Side-chain changes in a minibinder against yeast phosphatase PSR1

The site on the FCP1 homology domain of Saccharomyces cerevisiae phosphatase PSR1 posed a problem of mixed chemistry. Prolines and aliphatic side chains offered nonpolar surface, but they lay among exposed backbone groups and acidic side chains, which are costly to cover without supplying a polar partner. An 89-residue minibinder had to meet both kinds of surface, mainly with two helices. Every structure and effect described here came from computation, not from measurement.

Target sequence: STKGKKCLILDLDETLVHSSFKYLRSADFVLSVEIDDQVHNVYVIKRPGVEEFLERVGKLFEVVVFTASVSRYGDPLLDILDTDKVIHHRLFREACYNYEGNYIKNLSQIGRPLSDIIILDNSPASYIFHPQHAIPISSWFSDTHDNELLDIIPLLEDL

Starting binder sequence: MNMKKSQREYYLKFLKKEIERAKKIKSKEKQRELLQVIQQFIVIFGVGAKEMKKKLKKAIKATDKDLELSKKYGIEILKFYLEELKKLE

In silico complex, binder last:
Amino acid sequence: STKGKKCLILDLDETLVHSSFKYLRSADFVLSVEIDDQVHNVYVIKRPGVEEFLERVGKLFEVVVFTASVSRYGDPLLDILDTDKVIHHRLFREACYNYEGNYIKNLSQIGRPLSDIIILDNSPASYIFHPQHAIPISSWFSDTHDNELLDIIPLLEDL
Amino acid sequence: MNMKKSQREYYLKFLKKEIERAKKIKSKEKQRELLQVIQQFIVIFGVGAKEMKKKLKKAIKATDKDLELSKKYGIEILKFYLEELKKLE
Repeated sequence: STKGKKCLILDLDETLVHSSFKYLRSADFVLSVEIDDQVHNVYVIKRPGVEEFLERVGKLFEVVVFTASVSRYGDPLLDILDTDKVIHHRLFREACYNYEGNYIKNLSQIGRPLSDIIILDNSPASYIFHPQHAIPISSWFSDTHDNELLDIIPLLEDL
Repeated sequence: MNMKKSQREYYLKFLKKEIERAKKIKSKEKQRELLQVIQQFIVIFGVGAKEMKKKLKKAIKATDKDLELSKKYGIEILKFYLEELKKLE
């Protein structure tokens, strides 16, 4: 049950994981994604601490992944990543407001009071309608010494 | 600026890393991304907002014509907020 919990909105790419169409020896898993009738391999690496992060915030928040990516990529990725089924809802590109090629995450459409919503997204363009509800996190690509996901947990616990 | 210790500690770490990343920016697109992050910090911190918004506008205007000037202004804003956070007890 998520009664009485605030809602934590999480971006996917460059926030929780990084993906590449090019082979990565360090990939944690590989997805087969169909694009324009062709199957492509997508090599995924996990941001350090992502599984612990999800476990801990799942106890504190209603967790929603909101990504500008398409479901044919995001669903199989999250099926693998979210082994403990922490993520309550998944929102994809079609849920974004598209303005001049920028995919904006309109938090007013989530169905929760804005005062109860926090968003973590490496791209401030995503939350330009509601900057007061966002906490910045850096874009992640490969740094195995990154600890930003775990570093932010004490801040989230104080909310 | 009134901020819980946990927020202050997170933002101190974040700003220190962001300043180092900002020094290494070589593209206009990465600079625009940085300036968006800087705008978010102006929102979060509030202190000096009028002066920092003015400097941010200068950084935005400079991005296409003089990347190094845009970077200078951006780093100055980041350093301003880093120093404000260090003053908290």

In the starting model, the binder's first helix laid Y10 against target D151, I152 and L155, and F14 against target P136, I137, S138 and E148. Binder K13, K17 and R21 formed salt bridges with the target's acids. The second helix faced target P124, Y127, P131 and P136. Each step was made on the incumbent, the best design up to that point, and judged against it. All changes were to the binder.

The first step made the change Q40V in the second helix, and predicted affinity fell. The glutamine had rested against target Y127, P131 and P136 while hydrogen bonding to the backbone of P131 and A134. Valine touched only target P124 and Y127, and binder Y11 and F14 also lost contacts. A short, nonpolar side chain apparently lacked both the reach and the polar tip to serve this patch. The starting design remained the incumbent.

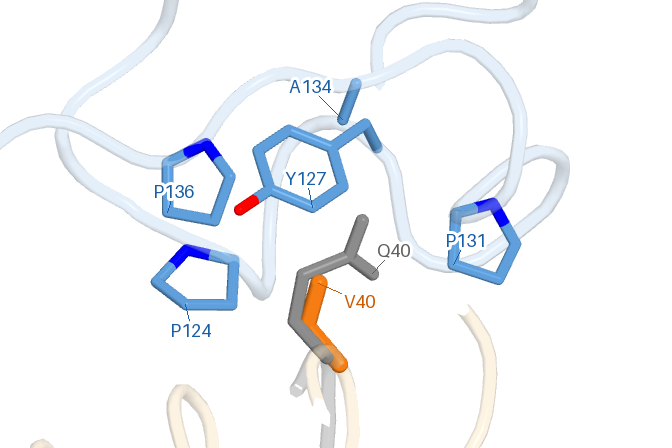
Q40V, with the old side chain in gray, the new one in orange and target P124, Y127, P131, A134 and P136 in blue. Here and below, any dashes link polar atoms that lie close in one sampled model; the text counts only contacts that most of the models share.

With Q40Y at the same position, predicted binding was stronger. Tyrosine kept the contacts with target Y127, P131 and P136, and it both lay against A134 and hydrogen bonded to its backbone, although the bond to P131 was gone. Nearby, binder I44 shifted from target P136 to P131 and Q132. Aromatic rings sit well against prolines, so tyrosine probably offered better packing while still giving the backbone a partner. Q40Y was carried forward.

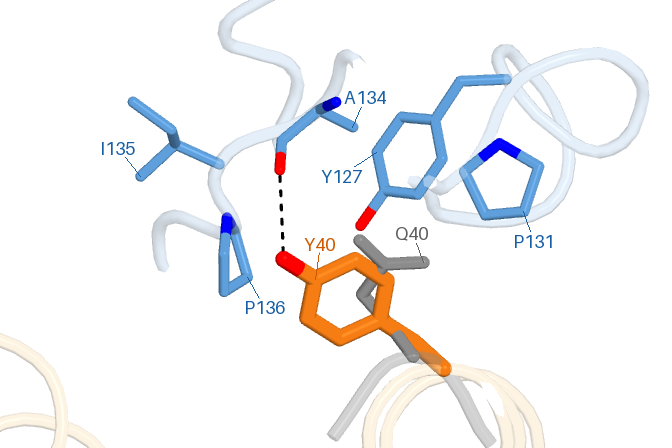
Q40Y among target Y127, P131, A134, I135 and P136.

R21T, in the first helix, left predicted affinity about where it was. Arginine had formed a salt bridge with target E148, whereas threonine made no lasting contact. Binder E18 gained a hydrogen bond to target S138, and binder K17 came near the like charge of target R47. The salt bridge may have been worth little, as is common for those exposed to water, or its loss may have been offset. The incumbent kept R21.

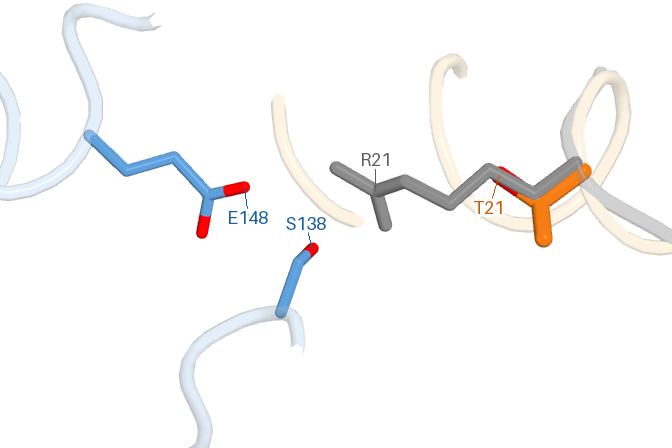
R21T beside target S138 and E148.

Q36A, in the second helix, made no appreciable difference to predicted binding. Alanine lay against target P124 just as glutamine had, which suggested that the contact needed only the part of the side chain closest to the helix. The change was not adopted at this step.

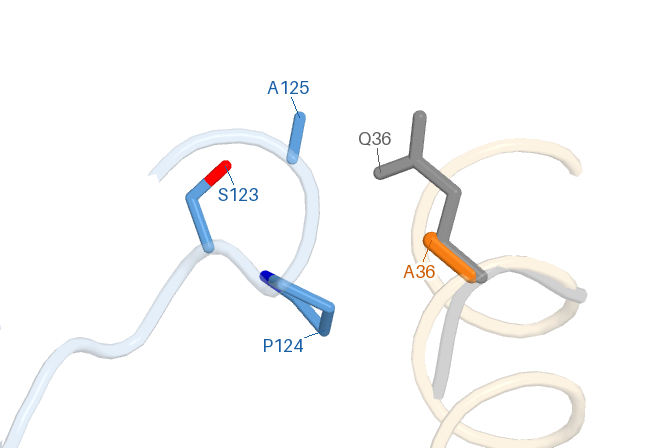
Q36A beside target S123, P124 and A125.

The next step combined Y10W and F14M in the first helix, and predicted affinity decreased sharply. Tryptophan preserved the hydrogen bond to the backbone of target P136 and the contacts with D151, I152 and L155, but traded I135 for E148. Methionine only grazed target P136, I137 and S138, where phenylalanine had been well seated. Contacts shifted elsewhere too, with binder Y40 no longer packing against target A134. A bulkier ring at position 10 or the loss of a flat one at 14 could each have disturbed the fit, and their effects could not be separated. Both were discarded.

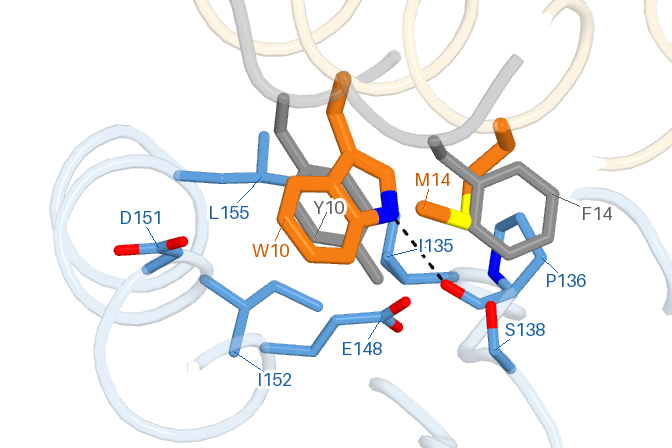
Y10W and F14M with target I135, P136, S138, E148, D151, I152 and L155.

I44V, in the second helix, was predicted to improve binding. Valine touched target P131 and Q132 as isoleucine had, so the contacts did not explain the gain. A side chain shorter by one carbon may simply have fitted more easily against this target loop. The incumbent now carried Q40Y and I44V.

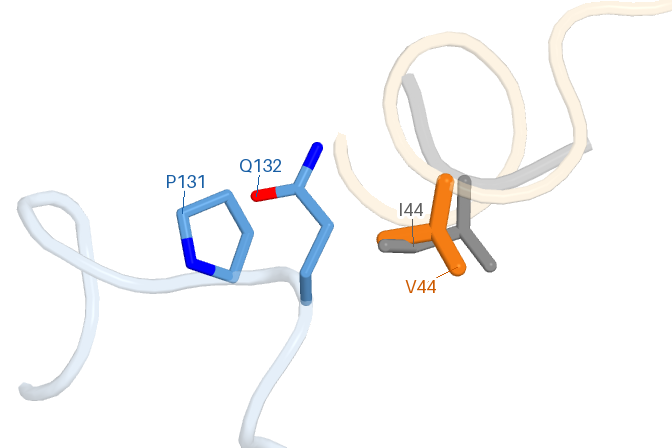
I44V against target P131 and Q132.

Q36A was then tried on this new incumbent, and predicted affinity held level. The contact with target P124 again survived removal of the amide, while binder K13 picked up some packing against target D151. The incumbent stayed as it was.

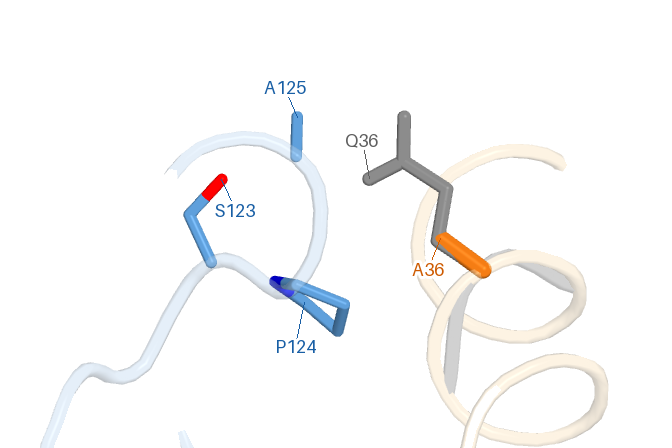
Q36A with target S123, P124 and A125.

After R21L, predicted binding was much the same. In this incumbent, arginine had a hydrogen bond to target S138 as well as the salt bridge to E148, and leucine merely brushed S138. Binder E18 took up a hydrogen bond to that serine, and binder K17 settled against target E148 while approaching R47. Neighbouring side chains seemed able to cover for the arginine, but leucine brought no advantage and was left out.

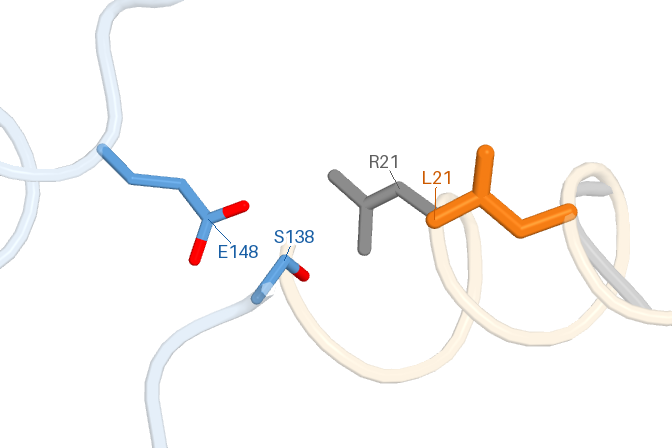
R21L near target S138 and E148.

Y40F removed the hydroxyl from the ring at position 40, and predicted binding was weaker. Phenylalanine retained the packing against target Y127, P131, A134 and P136 but could not hydrogen bond to the A134 backbone. Because the other contacts stayed intact, this was good evidence that the hydroxyl contributed, presumably by satisfying a backbone group that the ring screened from water. Y40 was retained.

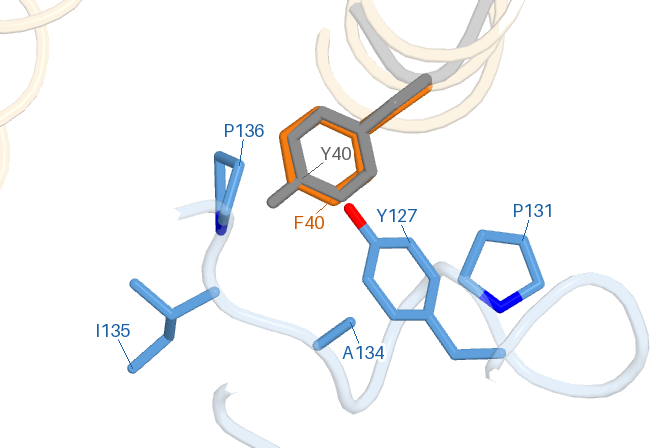
Y40F among target Y127, P131, A134, I135 and P136.

When R21D and Y40M were made together, predicted affinity fell steeply. The binder could no longer be placed on the target with confidence, so no new contacts could be trusted. Methionine lacked the ring and hydroxyl that had engaged the patch around target A134, and aspartate put a negative charge where arginine had paired with target E148. The earlier steps made position 40 a likely cause, but charge repulsion could also have contributed. Neither change was kept.

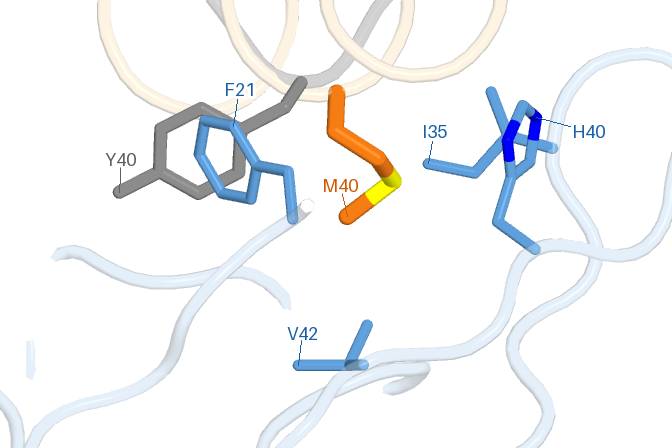
Y40M, with the old binder laid onto the new pose and target F21, I35, H40 and V42 drawn.

K30V, in the second helix, had essentially no effect on predicted affinity. Lysine had made only glancing contact with target F141, and valine found no consistent partner. The position appeared too peripheral for a small hydrophobic group to bury useful surface, and K30 stayed.

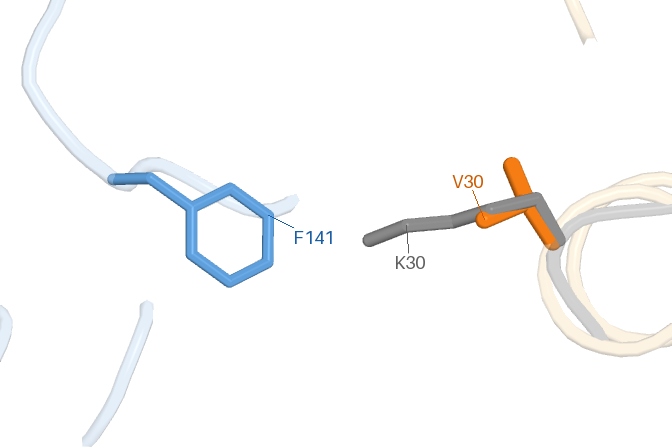
K30V near target F141.

The charge reversal K26E, in a binder loop, was predicted neither to improve nor to impair binding. Neither lysine nor glutamate held any steady contact with the target, so the charge probably faced solvent in both cases. The change was set aside.

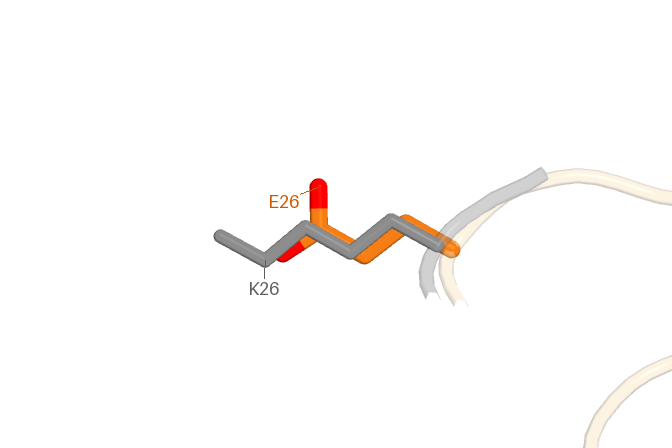
K26E, with no target residue close enough to be drawn.

Pairing Q36A with V37L in the second helix raised predicted affinity slightly. Alanine kept the contact with target P124, while leucine touched both P124 and P136, where valine had reached only P124. Since Q36A alone had been neutral on the same incumbent, the small gain probably came from the longer leucine spanning the prolines, although V37L was never tried by itself. Both changes joined Q40Y and I44V in the incumbent.

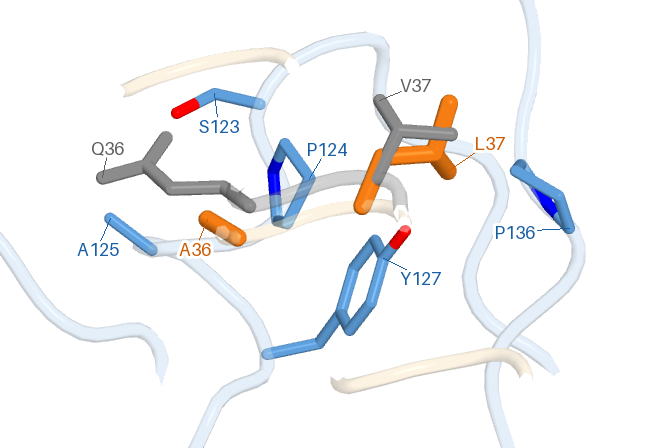
V37L and Q36A with target S123, P124, A125, Y127 and P136.

With E18Q in the first helix, predicted binding stayed about the same. Glutamate had made no stable contact in the incumbent, and glutamine formed a hydrogen bond to target S138. Binder K17 gained a salt bridge with target D146 but also drew close to R47. Polar contacts at this edge may have done little more than replace bonds to water, and the change was not carried forward.

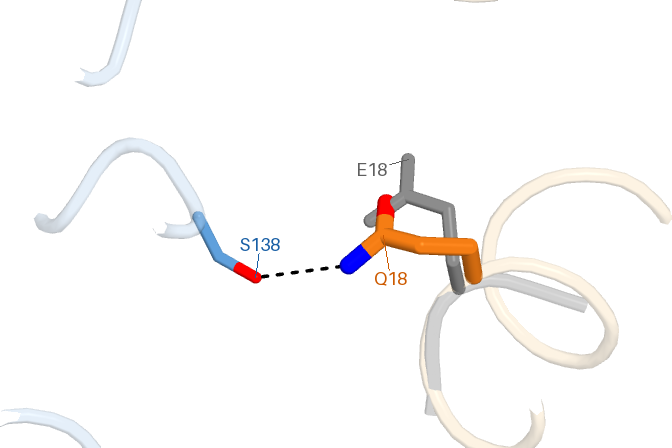
E18Q beside target S138.

Y10L and Y11I, made together in the first helix, were predicted to impair binding severely. Binder Y10 had lain against target I135, D151, I152 and L155 and hydrogen bonded to the backbone of P136, while binder Y11 had rested on that proline. The variant had no reliable modelled position on the target. Smaller aliphatic side chains could not supply that hydrogen bond and presumably filled the space less well, though the loss could not be assigned to either change alone. Both tyrosines stayed.

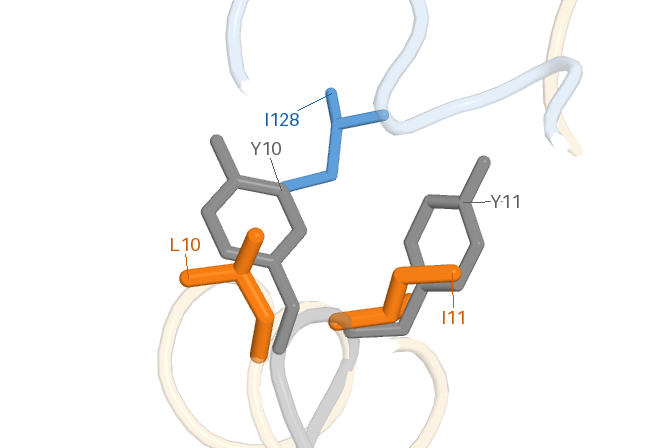
Y10L and Y11I, with the old binder laid onto the new pose and target I128 drawn.

K4R and R21K exchanged one basic residue for another at two positions, and predicted affinity hardly moved. In the binder's N-terminal loop, arginine kept the packing and backbone hydrogen bond that lysine had made with target D158, but came near the positive charge of target K3. At position 21, lysine gave up the salt bridge with target E148 and only skimmed S138 and S139. New links from binder K17 to target D146 and from binder E18 to target S138 may have compensated. The incumbent was unchanged.

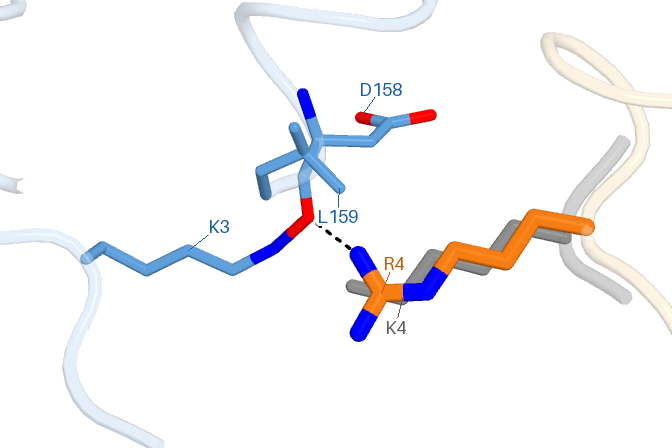
K4R with target K3, D158 and L159.

R21I produced no clear shift in predicted binding. Isoleucine lost the salt bridge with target E148 and made only light contact with S138, while binder K17 engaged target S138 and D146 and moved near R47. As with threonine and leucine, the arginine's ion pair appeared dispensable, but replacing it gained nothing and it was kept.

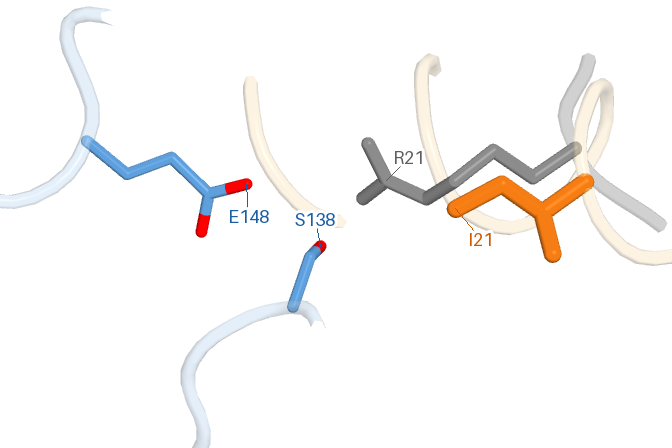
R21I near target S138 and E148.

Combining S6H in the first helix with Y40L in the second made predicted binding far weaker. Histidine preserved the serine's contact with target P154 and its hydrogen bond to D158, and added packing against D158. Leucine still touched target Y127, P131, A134 and P136 but had no hydrogen bond to the A134 backbone. Among other shifts, binder V43 and V44 came away from target P131, and binder Y10 from target I135. Loss of the tyrosine was a plausible cause given the other results at position 40, but a cost from histidine could not be excluded. Both changes were rejected.

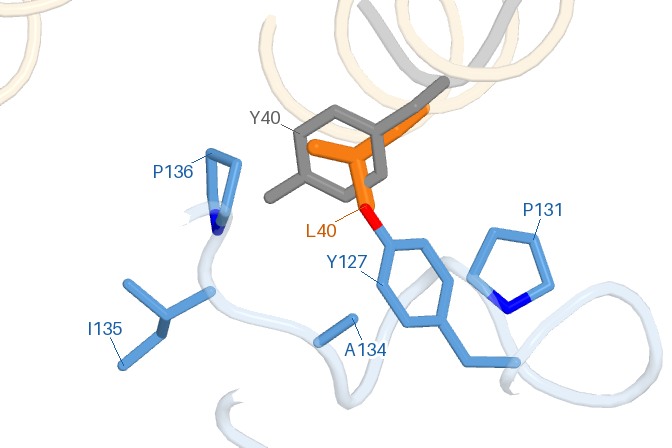
Y40L among target Y127, P131, A134, I135 and P136.

The best design of the series carried Q36A, V37L, Q40Y and I44V, and its predicted binding was far stronger than that of the start, with a confidently modelled interface.

Final binder sequence: MNMKKSQREYYLKFLKKEIERAKKIKSKEKQRELLALIQYFIVVFGVGAKEMKKKLKKAIKATDKDLELSKKYGIEILKFYLEELKKLE

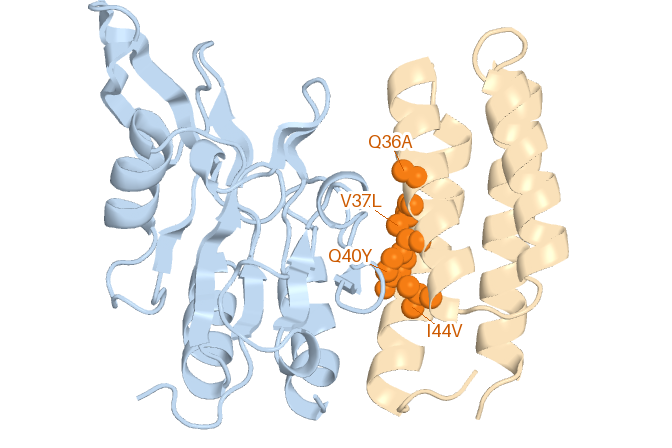
The whole final complex, with the target in pale blue, the binder in pale orange and the side chains that differ from the start as orange spheres.

The predictions favored a binder that covered the target's prolines while hydrogen bonding to the backbone beside them. Binder position 40 showed this most clearly. Tyrosine supplied a ring against target Y127, P131 and P136 and a hydroxyl for the backbone of A134, and it ranked above glutamine, which lacked the ring, and phenylalanine, which lacked the hydroxyl. Around it, modest nonpolar side chains were preferred: valine over isoleucine at binder position 44, against target P131, and probably leucine at position 37, between target P124 and P136. Alanine sufficed at binder position 36. On the first helix, the predictions favored keeping Y10, Y11 and F14 around target P136, with Y10 also reaching target I152 and L155, although the evidence for these three came only from paired changes.

The changes to avoid, by the same predictions, were aliphatic side chains or methionine at position 40, with only valine tested alone, and the paired replacements of the first helix's aromatic residues. Binder positions 4, 18, 21, 26 and 30 tolerated substitution without benefit, though aspartate at 21, facing target E148, remained suspect. Adding or removing polar contacts at the rim did little to predicted affinity, which appeared to depend mainly on close packing and satisfied backbone groups at the centre of the site.